Biochemist: The target is protein GlxC from Rhizobium meliloti: MPVIDLATTPLREFNRSLHNIQQGSNDLSYEVANPRGSHAVAVGIDGPVVVDVNGSVGYYCAGMNDGGTVTVHGSAGPGVAENMMSGKVVIEGDASQYAGATGRGGLLVIKGNAASRCGISMKGIDIVVHGNIGHMSAFMGQSGHLVVLGDAGDALGDSLYEAKLFVRGTVKSLGADCIEKEMRPEHLQKLAELLEKADVKDVRPEEFKRYGSARKLYNFNIDNADAY

The starting minibinder is: MREYTARAFVPDDDNESKKSVYHAEFEDGAMLTFLVNKKGDISIVNYHGYEELDPDDEFLQEVIDNSEVYYY

Computed backbone of the complex, before any changes:
């Protein structure tokens, strides 16, 4: 497994090696040393590469990920895993704002806290945060799952559509069109799956409350739209 | 009018499927993001903040023009 030292290797050269992965039998695995808060680490992965980053990164780490597995052994700046299509991203420290924004698939795991607007405009990504999330998280979430083991800040799920939110801690306030919904067996099953994928131990799905959109009320003639 | 810092992450290859992403971070912590394809088409414009913003084409082009570019 090659070790890429960003103190001596230009970041764009490393990132280019993660693009246009040729069809082959080899799994590509990289260890990255000395990220030192660099922006755009591991952006644009389009194949089943594995990247271990040994330190903290800046903006847009693992952005537009399509099939890669990226682990950051540190904290990440704004926009980590933004626009993810598939694959897995794990942040062992804290993430900043816009974590997982606009994601269309894959799994983002943040073992620390995320900041404001976590999962904004999510459209199929699954996000698991072991800590807290900040203001306006899941804004305009269209689909996917946001799982929070800690607390959520103001205006959770403002303008929410079909994304499902699970919070174990307290929610400071709900945004427009976001309501608490009944936790049904299928939700418990999905939540258990996500907790396992995120390596969460000793936490039961029943400890969470579910939140979702009130928007379906009109179309389904159901006052709180909890069947969906 | 509103102060912001703009950053762009632009692909450093010929793949037509790769897109540039633009971030405008405002002083109050709000973030405007959008994608631009190789033909210049803008998509996935995303903003929510305490102050209103009308991210019309002229403003989005201003963000593009003022961005600090990082190649990926």
């Amino acid at each position: 497994m090659p070790v890429i030292d960003l103190a001596t290797t230009p970041l764009r050269e490393f990132n280019r090696s993660l693009h246009n992965i040729q069809q082959g039998s080899n799994d590509l695995s990289y260890e990255v040393a000395n990220p030192r808060g660099s922006h755009a680490v591991a952006v644009g992965i389009d194949g089943p590469v594995v990247v271990d980053v040994n330190g903290s990164v800046g903006y847009y780490c693992a952005g537009m990920n399509d099939g890669g597995t990226v682990t950051v052994h540190g904290s990440a700046g704004p926009g980590v895993a933004e626009n993810m299509m598939s694959g897995k991203v794990v942040i062992e420290g804290d993430a900043s704002q816009y974590a997982g924004a606009t994601g269309r698939g894959g799994l983002l795991v943040i073992k620390g806290n995320a900041a404001s607007r976590c999962g904004i405009s999510m459209k199929g990504i699954d996000i698991v945060v072991h800590g807290n999330i900040g203001h306006m998280s899941a804004f305009m979430g269209q689909s996917g799952h946001l799982v929070v083991l800690g607390d959520a800040g103001d205006a959770l799920g403002d303008s929410l559509y079909e994304a499902k939110l699970f919070v174990r801690g307290t929610v400071k306030s709900l945004g427009a069109d976001c309501i608490e919904k009944e936790m049904r067996p299928e939700h418990l099953q999905k939540l258990a799956e996500l907790l396992e994928k995120a390596d969460v131990k000793d936490v039961r799905p029943e400890e969470f409350k579910r939140y979702g959109s009130a928007r379906k009320l009109y179309n389904f003639n159901i006052d709180n739209a909890d069947a969906y | 009018m509103r102060e912001y810092t703009a950053r762009a992450f632009v692909p450093d290859d010929d793949n037509e499927s790769k897109k540039s992403v633009y971030h405008a971070e405002f002083e109050d912590g709000a973030m405007l993001t959008f994608l631009v394809n190789k033909k210049g088409d803008i998509s996935i414009v995303n903003y929510h903040g305490y102050e209103e913003l009308d991210p019309d084409d002229e403003f989005l082009q201003e963000v593009i023009d003022n961005s600090e570019v990082y190649y990926y």

Structural biologist: All structures and outcomes here are computed, so experiments might show something different.

Biochemist: The first step is Y to Q at binder position 71. What happens?

Structural biologist: Predicted affinity is probably lower. Both side chains rest against target R12 from the sixth strand, though a ring may cover arginine better. Hydrogen bonds also rearrange elsewhere, leaving the cause uncertain. The starting design remains the current lead.

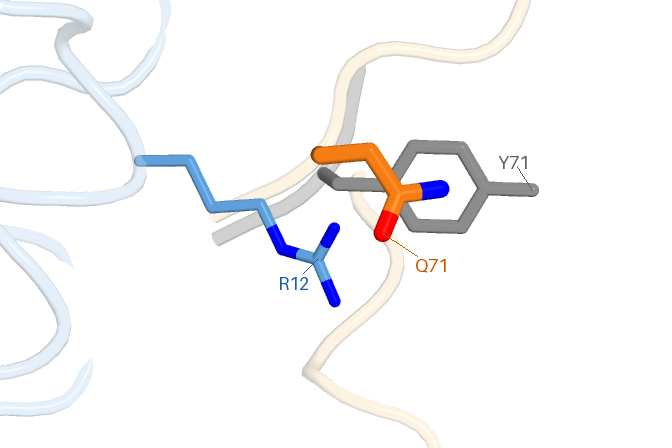
Y to Q at position 71 beside target R12, with the old side chain gray, the new one orange and target residues blue. Only one of the repeated predictions is pictured each time, with dashes for its possible hydrogen bonds; a bond that most other predictions lack is treated as absent in the text.

Biochemist: What about N to W at position 46 with G to W at 49?

Structural biologist: The predicted effect is neutral, so neither stays. On the fifth strand, binder W46 trades a hydrogen bond to target S121 for packing against E82, A101, T102 and I120. Binder loop position 49, previously without a steady partner, reaches target R117, H135 and M136. The binder shifts and loses other contacts, perhaps cancelling the gains.

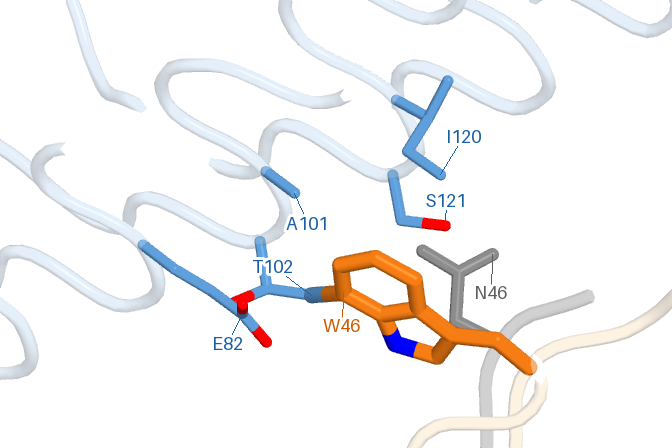
N to W at position 46, with target E82, A101, T102, I120 and S121.

Biochemist: And N to W at position 46 alone?

Structural biologist: Predicted affinity is about the same. Tryptophan lies against target T102 and I120 instead of bonding to S121, apparently an even trade. Asparagine stays.

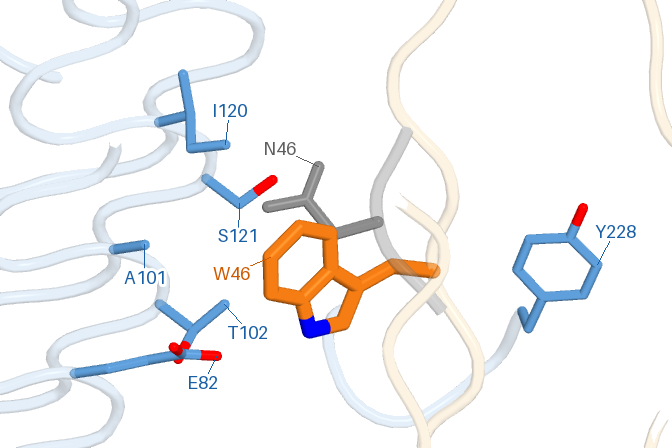
N to W at position 46, with target T102, I120, S121 and Y228.

Biochemist: How does H to V at position 23 fare?

Structural biologist: It is less likely to bind, by the model, and is dropped. This second-strand histidine sits against target Y60 and hydrogen-bonds to E82, whereas valine only grazes target Y59 and E82. The acidic E82 probably favors a hydrogen-bond donor, which valine's side chain lacks.

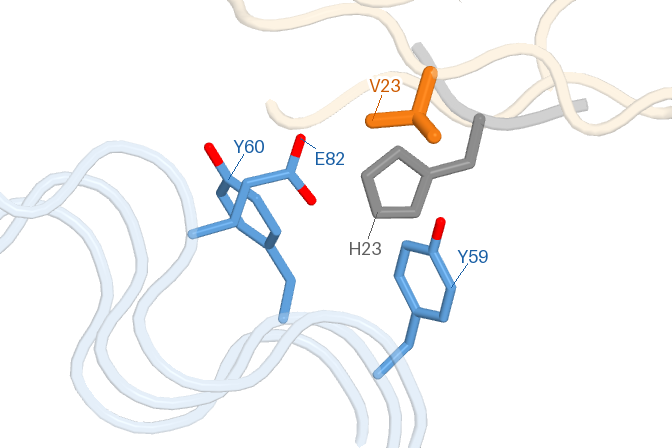
H to V at position 23, with target Y59, Y60 and E82.

Biochemist: Next, N to D at position 46 with Y to F at 72?

Structural biologist: The predicted effect is negative, so both are discarded. Binder D46 replaces the bond to target S121 with a salt bridge to K123. At the binder's C-terminus, phenylalanine keeps tyrosine's contacts with target H19, V43, G44 and M64 and adds target N15. Either the new charge or the missing hydroxyl could be responsible.

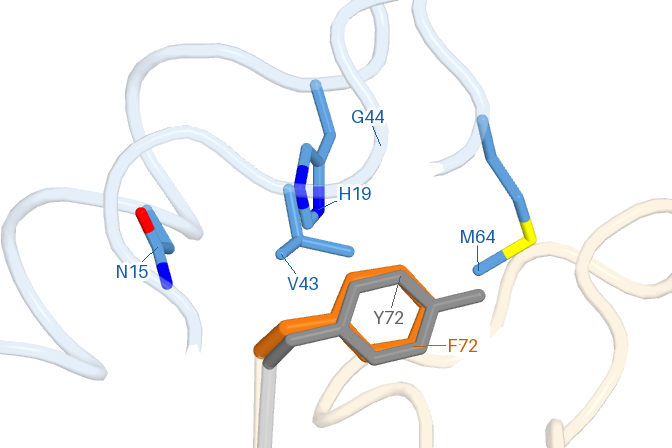
Y to F at position 72, with target N15, H19, V43, G44 and M64.

Biochemist: What does A to G at position 30 do?

Structural biologist: Predicted affinity is slightly higher, making this the current lead. Alanine, on the third strand, brushes target Y98 and R117, while glycine brushes only Y98. These faint contacts don't explain the gain.

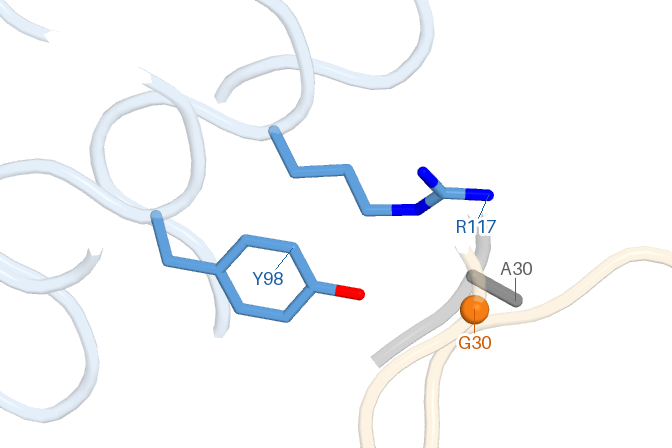
A to G at position 30, with target Y98 and R117.

Biochemist: And L to Y at position 35?

Structural biologist: By the model, binding is less likely, so leucine stays. Tyrosine keeps this third-strand position against target N83 and adds hydrogen bonds to target E82 and T102, but binder N46 loses its bond to target S121. The new bonds may not repay the cost of stripping water from polar groups.

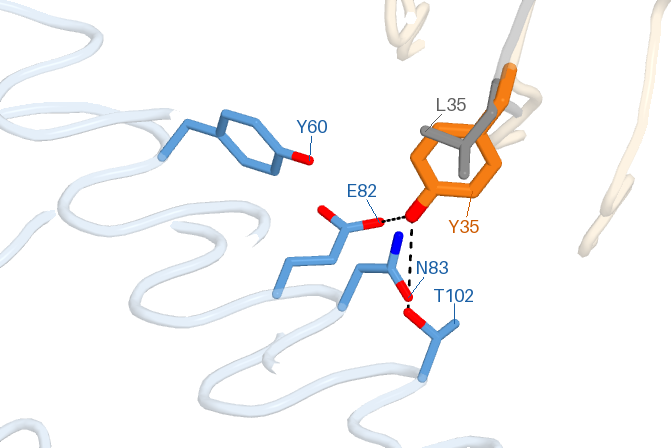
L to Y at position 35, with target Y60, E82, N83 and T102.

Biochemist: What comes of H to T at position 23 with H to A at 48?

Structural biologist: The predicted effect is slightly positive, and both join the current lead. Threonine gives up packing against target Y60 but, unlike valine, keeps the hydrogen bond to E82, consistent with a donor mattering here. On the fifth strand, alanine touches the hydrophobic target residues I120 and F139, as histidine does, without bringing polar side-chain atoms. Neither mutation can be credited separately.

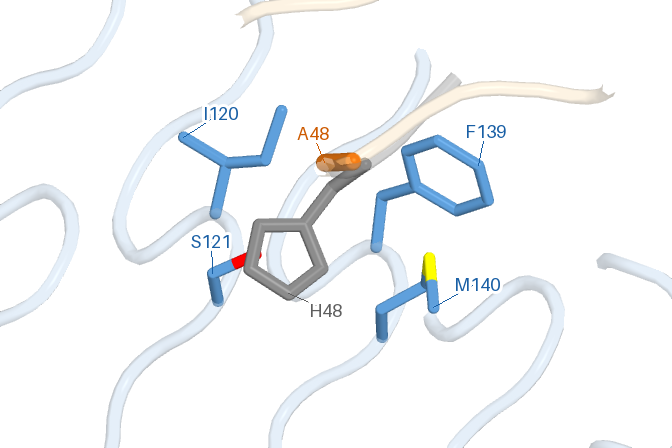
H to A at position 48, with the old binder overlaid on the new pose, beside target I120, S121, F139 and M140.

Biochemist: How about R to V at position 7 with D to L at 28?

Structural biologist: Predicted affinity is lower, and neither is kept. On the first strand, valine still meets target Y59 but cannot reproduce arginine's hydrogen bond to target Y98. Binder loop position 28 has no lasting target contact either way. The lost bond or an exposed leucine might be the cost.

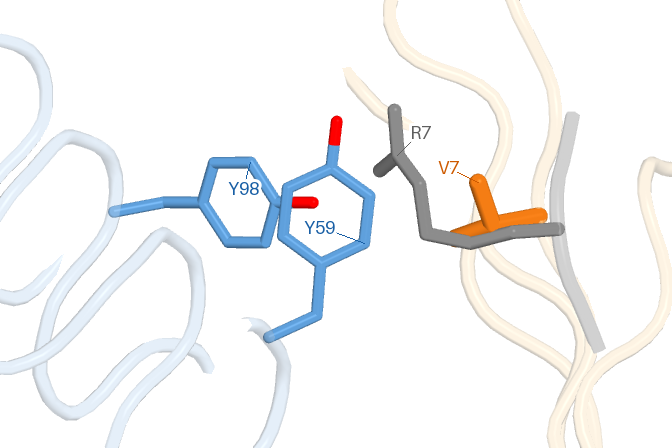
R to V at position 7, with target Y59 and Y98.

Biochemist: And N to Q at binder position 15 with Y to T at 72?

Structural biologist: That design is far less likely to bind, by the model, and is set aside. The loop glutamine keeps the hydrogen bond to target N20 and adds one to target H19's backbone. Binder T72 touches target A40 and V43 but loses tyrosine's contacts with H19 and M64. Removing the ring plausibly leaves that patch underfilled, although this step doesn't isolate it.

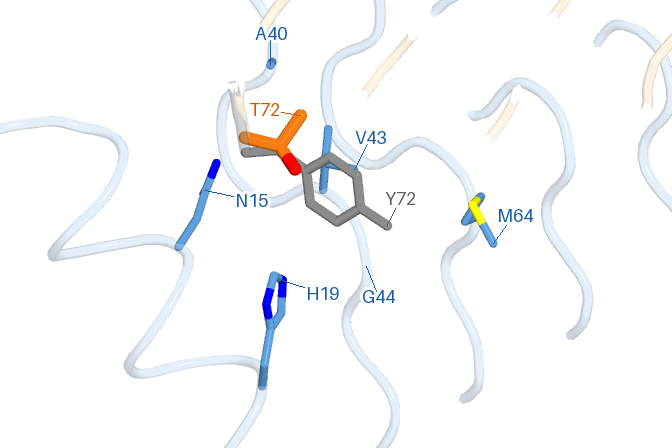
Y to T at position 72, with target H19, A40, V43 and M64.

Biochemist: What about M to I at position 31 with Y to F at 70?

Structural biologist: Predicted affinity is essentially unchanged, so the current lead stands. On the third strand, isoleucine keeps contact with target Y98 and swaps I120 for R117. On the sixth, either ring at binder position 70 rests against target H39, suggesting the hydroxyl matters little.

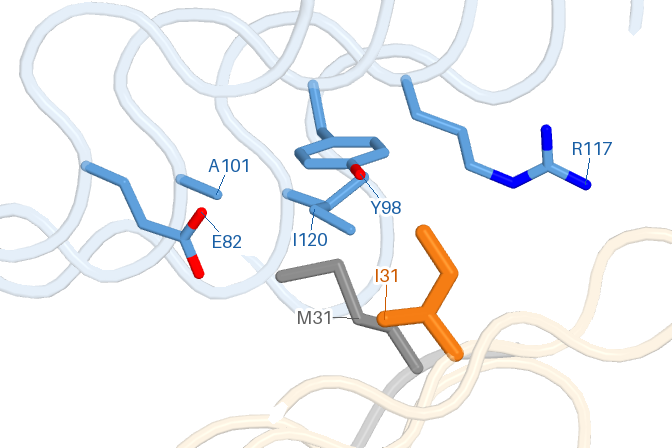
M to I at position 31, with target Y98, R117 and I120.

Biochemist: And M to F at position 31?

Structural biologist: Predicted affinity is higher, and this becomes the current lead. Phenylalanine retains methionine's contacts with target Y98 and I120 and also reaches A101. A rigid aromatic ring probably fills this hydrophobic patch better than flexible methionine or shorter isoleucine.

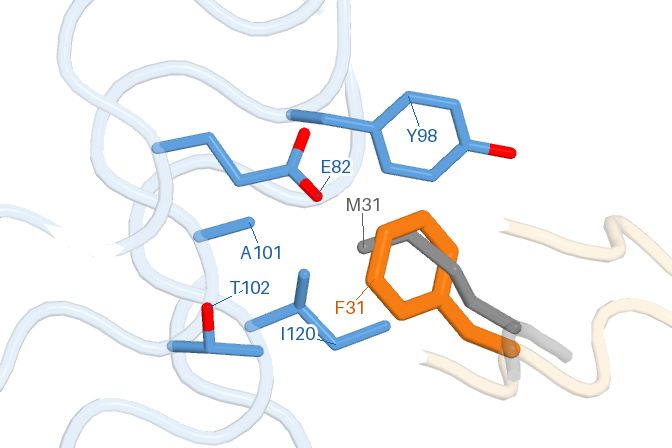
M to F at position 31, with target Y98, A101 and I120.

Biochemist: What follows from E to D at position 25 with T to Q at 33?

Structural biologist: The predicted effect is negative, and both are left behind. On the second strand, aspartate touches and hydrogen-bonds to target Y98, like glutamate. On the third, glutamine bonds to target E82, N83 and T102, a patch threonine scarcely reaches. However, binder T23 loses its bond to target E82, so glutamine may compete for that partner. The shorter aspartate could also contribute.

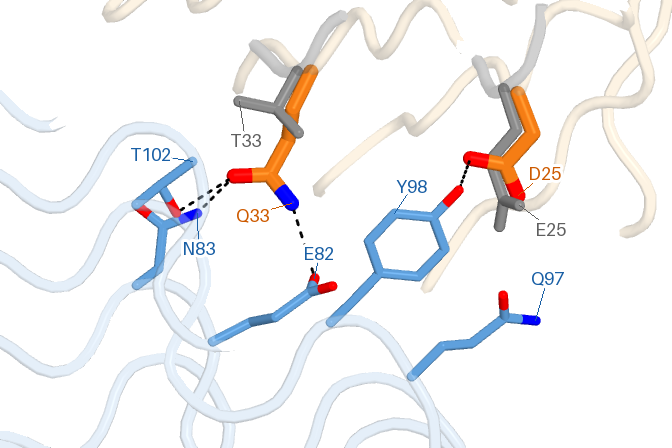
T to Q at position 33 and E to D at 25, with target E82, N83, Y98 and T102.

Biochemist: How does E to H at position 25 turn out?

Structural biologist: Predicted affinity is far lower, so glutamate stays. Histidine still leans on target Y98, but the hydrogen bond disappears and the binder repositions, its F9 leaving target A40 and Y59 for V43 and M64. A carboxylate accepting a bond from the tyrosine hydroxyl may help hold the binder in place.

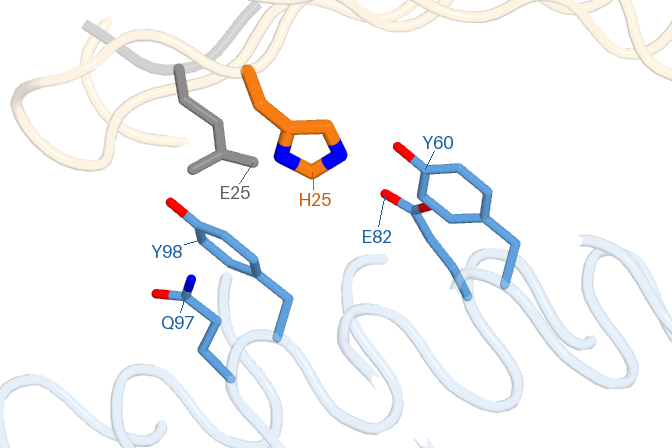
E to H at position 25, with target Y60, E82, Q97 and Y98.

Biochemist: And G to Q at position 29 with Y to D at 50?

Structural biologist: The predicted effect is strongly negative, and neither carries forward. The third-strand glutamine lies along target R117 and hydrogen-bonds to it, where glycine makes only slight contact. In a binder loop, Y50 covers target M136, F139 and D158 and bonds to D158, whereas aspartate merely skims F139. The binder also moves. Lost packing and repulsion from target D158 are plausible causes, but the mutations' effects can't be separated.

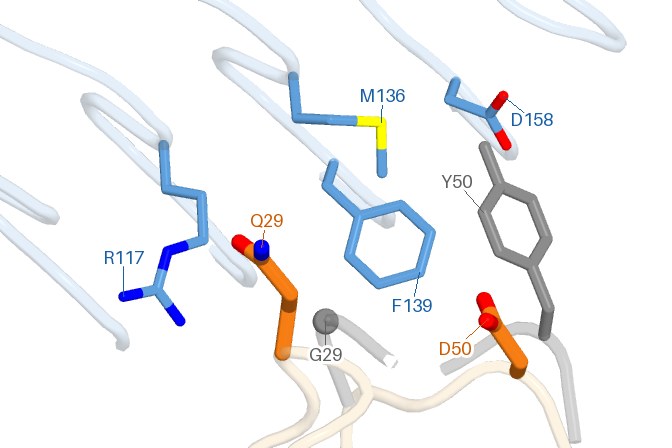
Y to D at position 50 and G to Q at 29, with target R117, M136, F139 and D158.

Biochemist: Which design is best overall?

Structural biologist: The one combining H to T at position 23, A to G at 30, M to F at 31 and H to A at 48. Its predicted affinity is far higher than the starting design's, and its interface is modelled with confidence.

Its sequence is: MREYTARAFVPDDDNESKKSVYTAEFEDGGFLTFLVNKKGDISIVNYAGYEELDPDDEFLQEVIDNSEVYYY

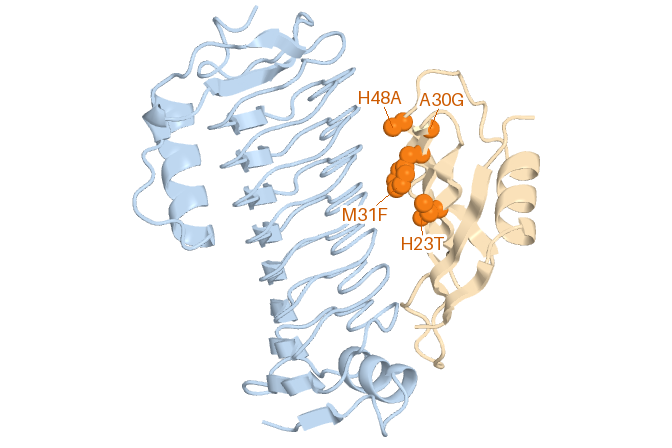
The whole final complex, with the target pale blue, the binder pale orange and side chains that differ from the start as orange spheres.

Biochemist: So what does this target want from a binder?

Structural biologist: The predictions favor aromatic rings on its hydrophobic patches, most clearly binder F31 against target Y98, A101 and I120. Paired mutations also support keeping binder Y72 against target H19, V43 and M64, and binder Y50 against target M136, F139 and D158. A small alanine suffices at binder position 48, beside target F139 and M140.

They also favor well-placed polar partners: a donor such as threonine at binder position 23 for target E82, and glutamate at 25 for target Y98. Binder F9 and V21 pack around target Y60, while binder D12 and K18 form salt bridges with target R12 and D46, respectively, though no step tests those positions.

The predictions argue against valine at binder position 23, histidine at 25, tyrosine at 35 and, less directly, small polar replacements at 50 and 72. Extra bulk or extra hydrogen bonds alone do not reliably raise predicted affinity.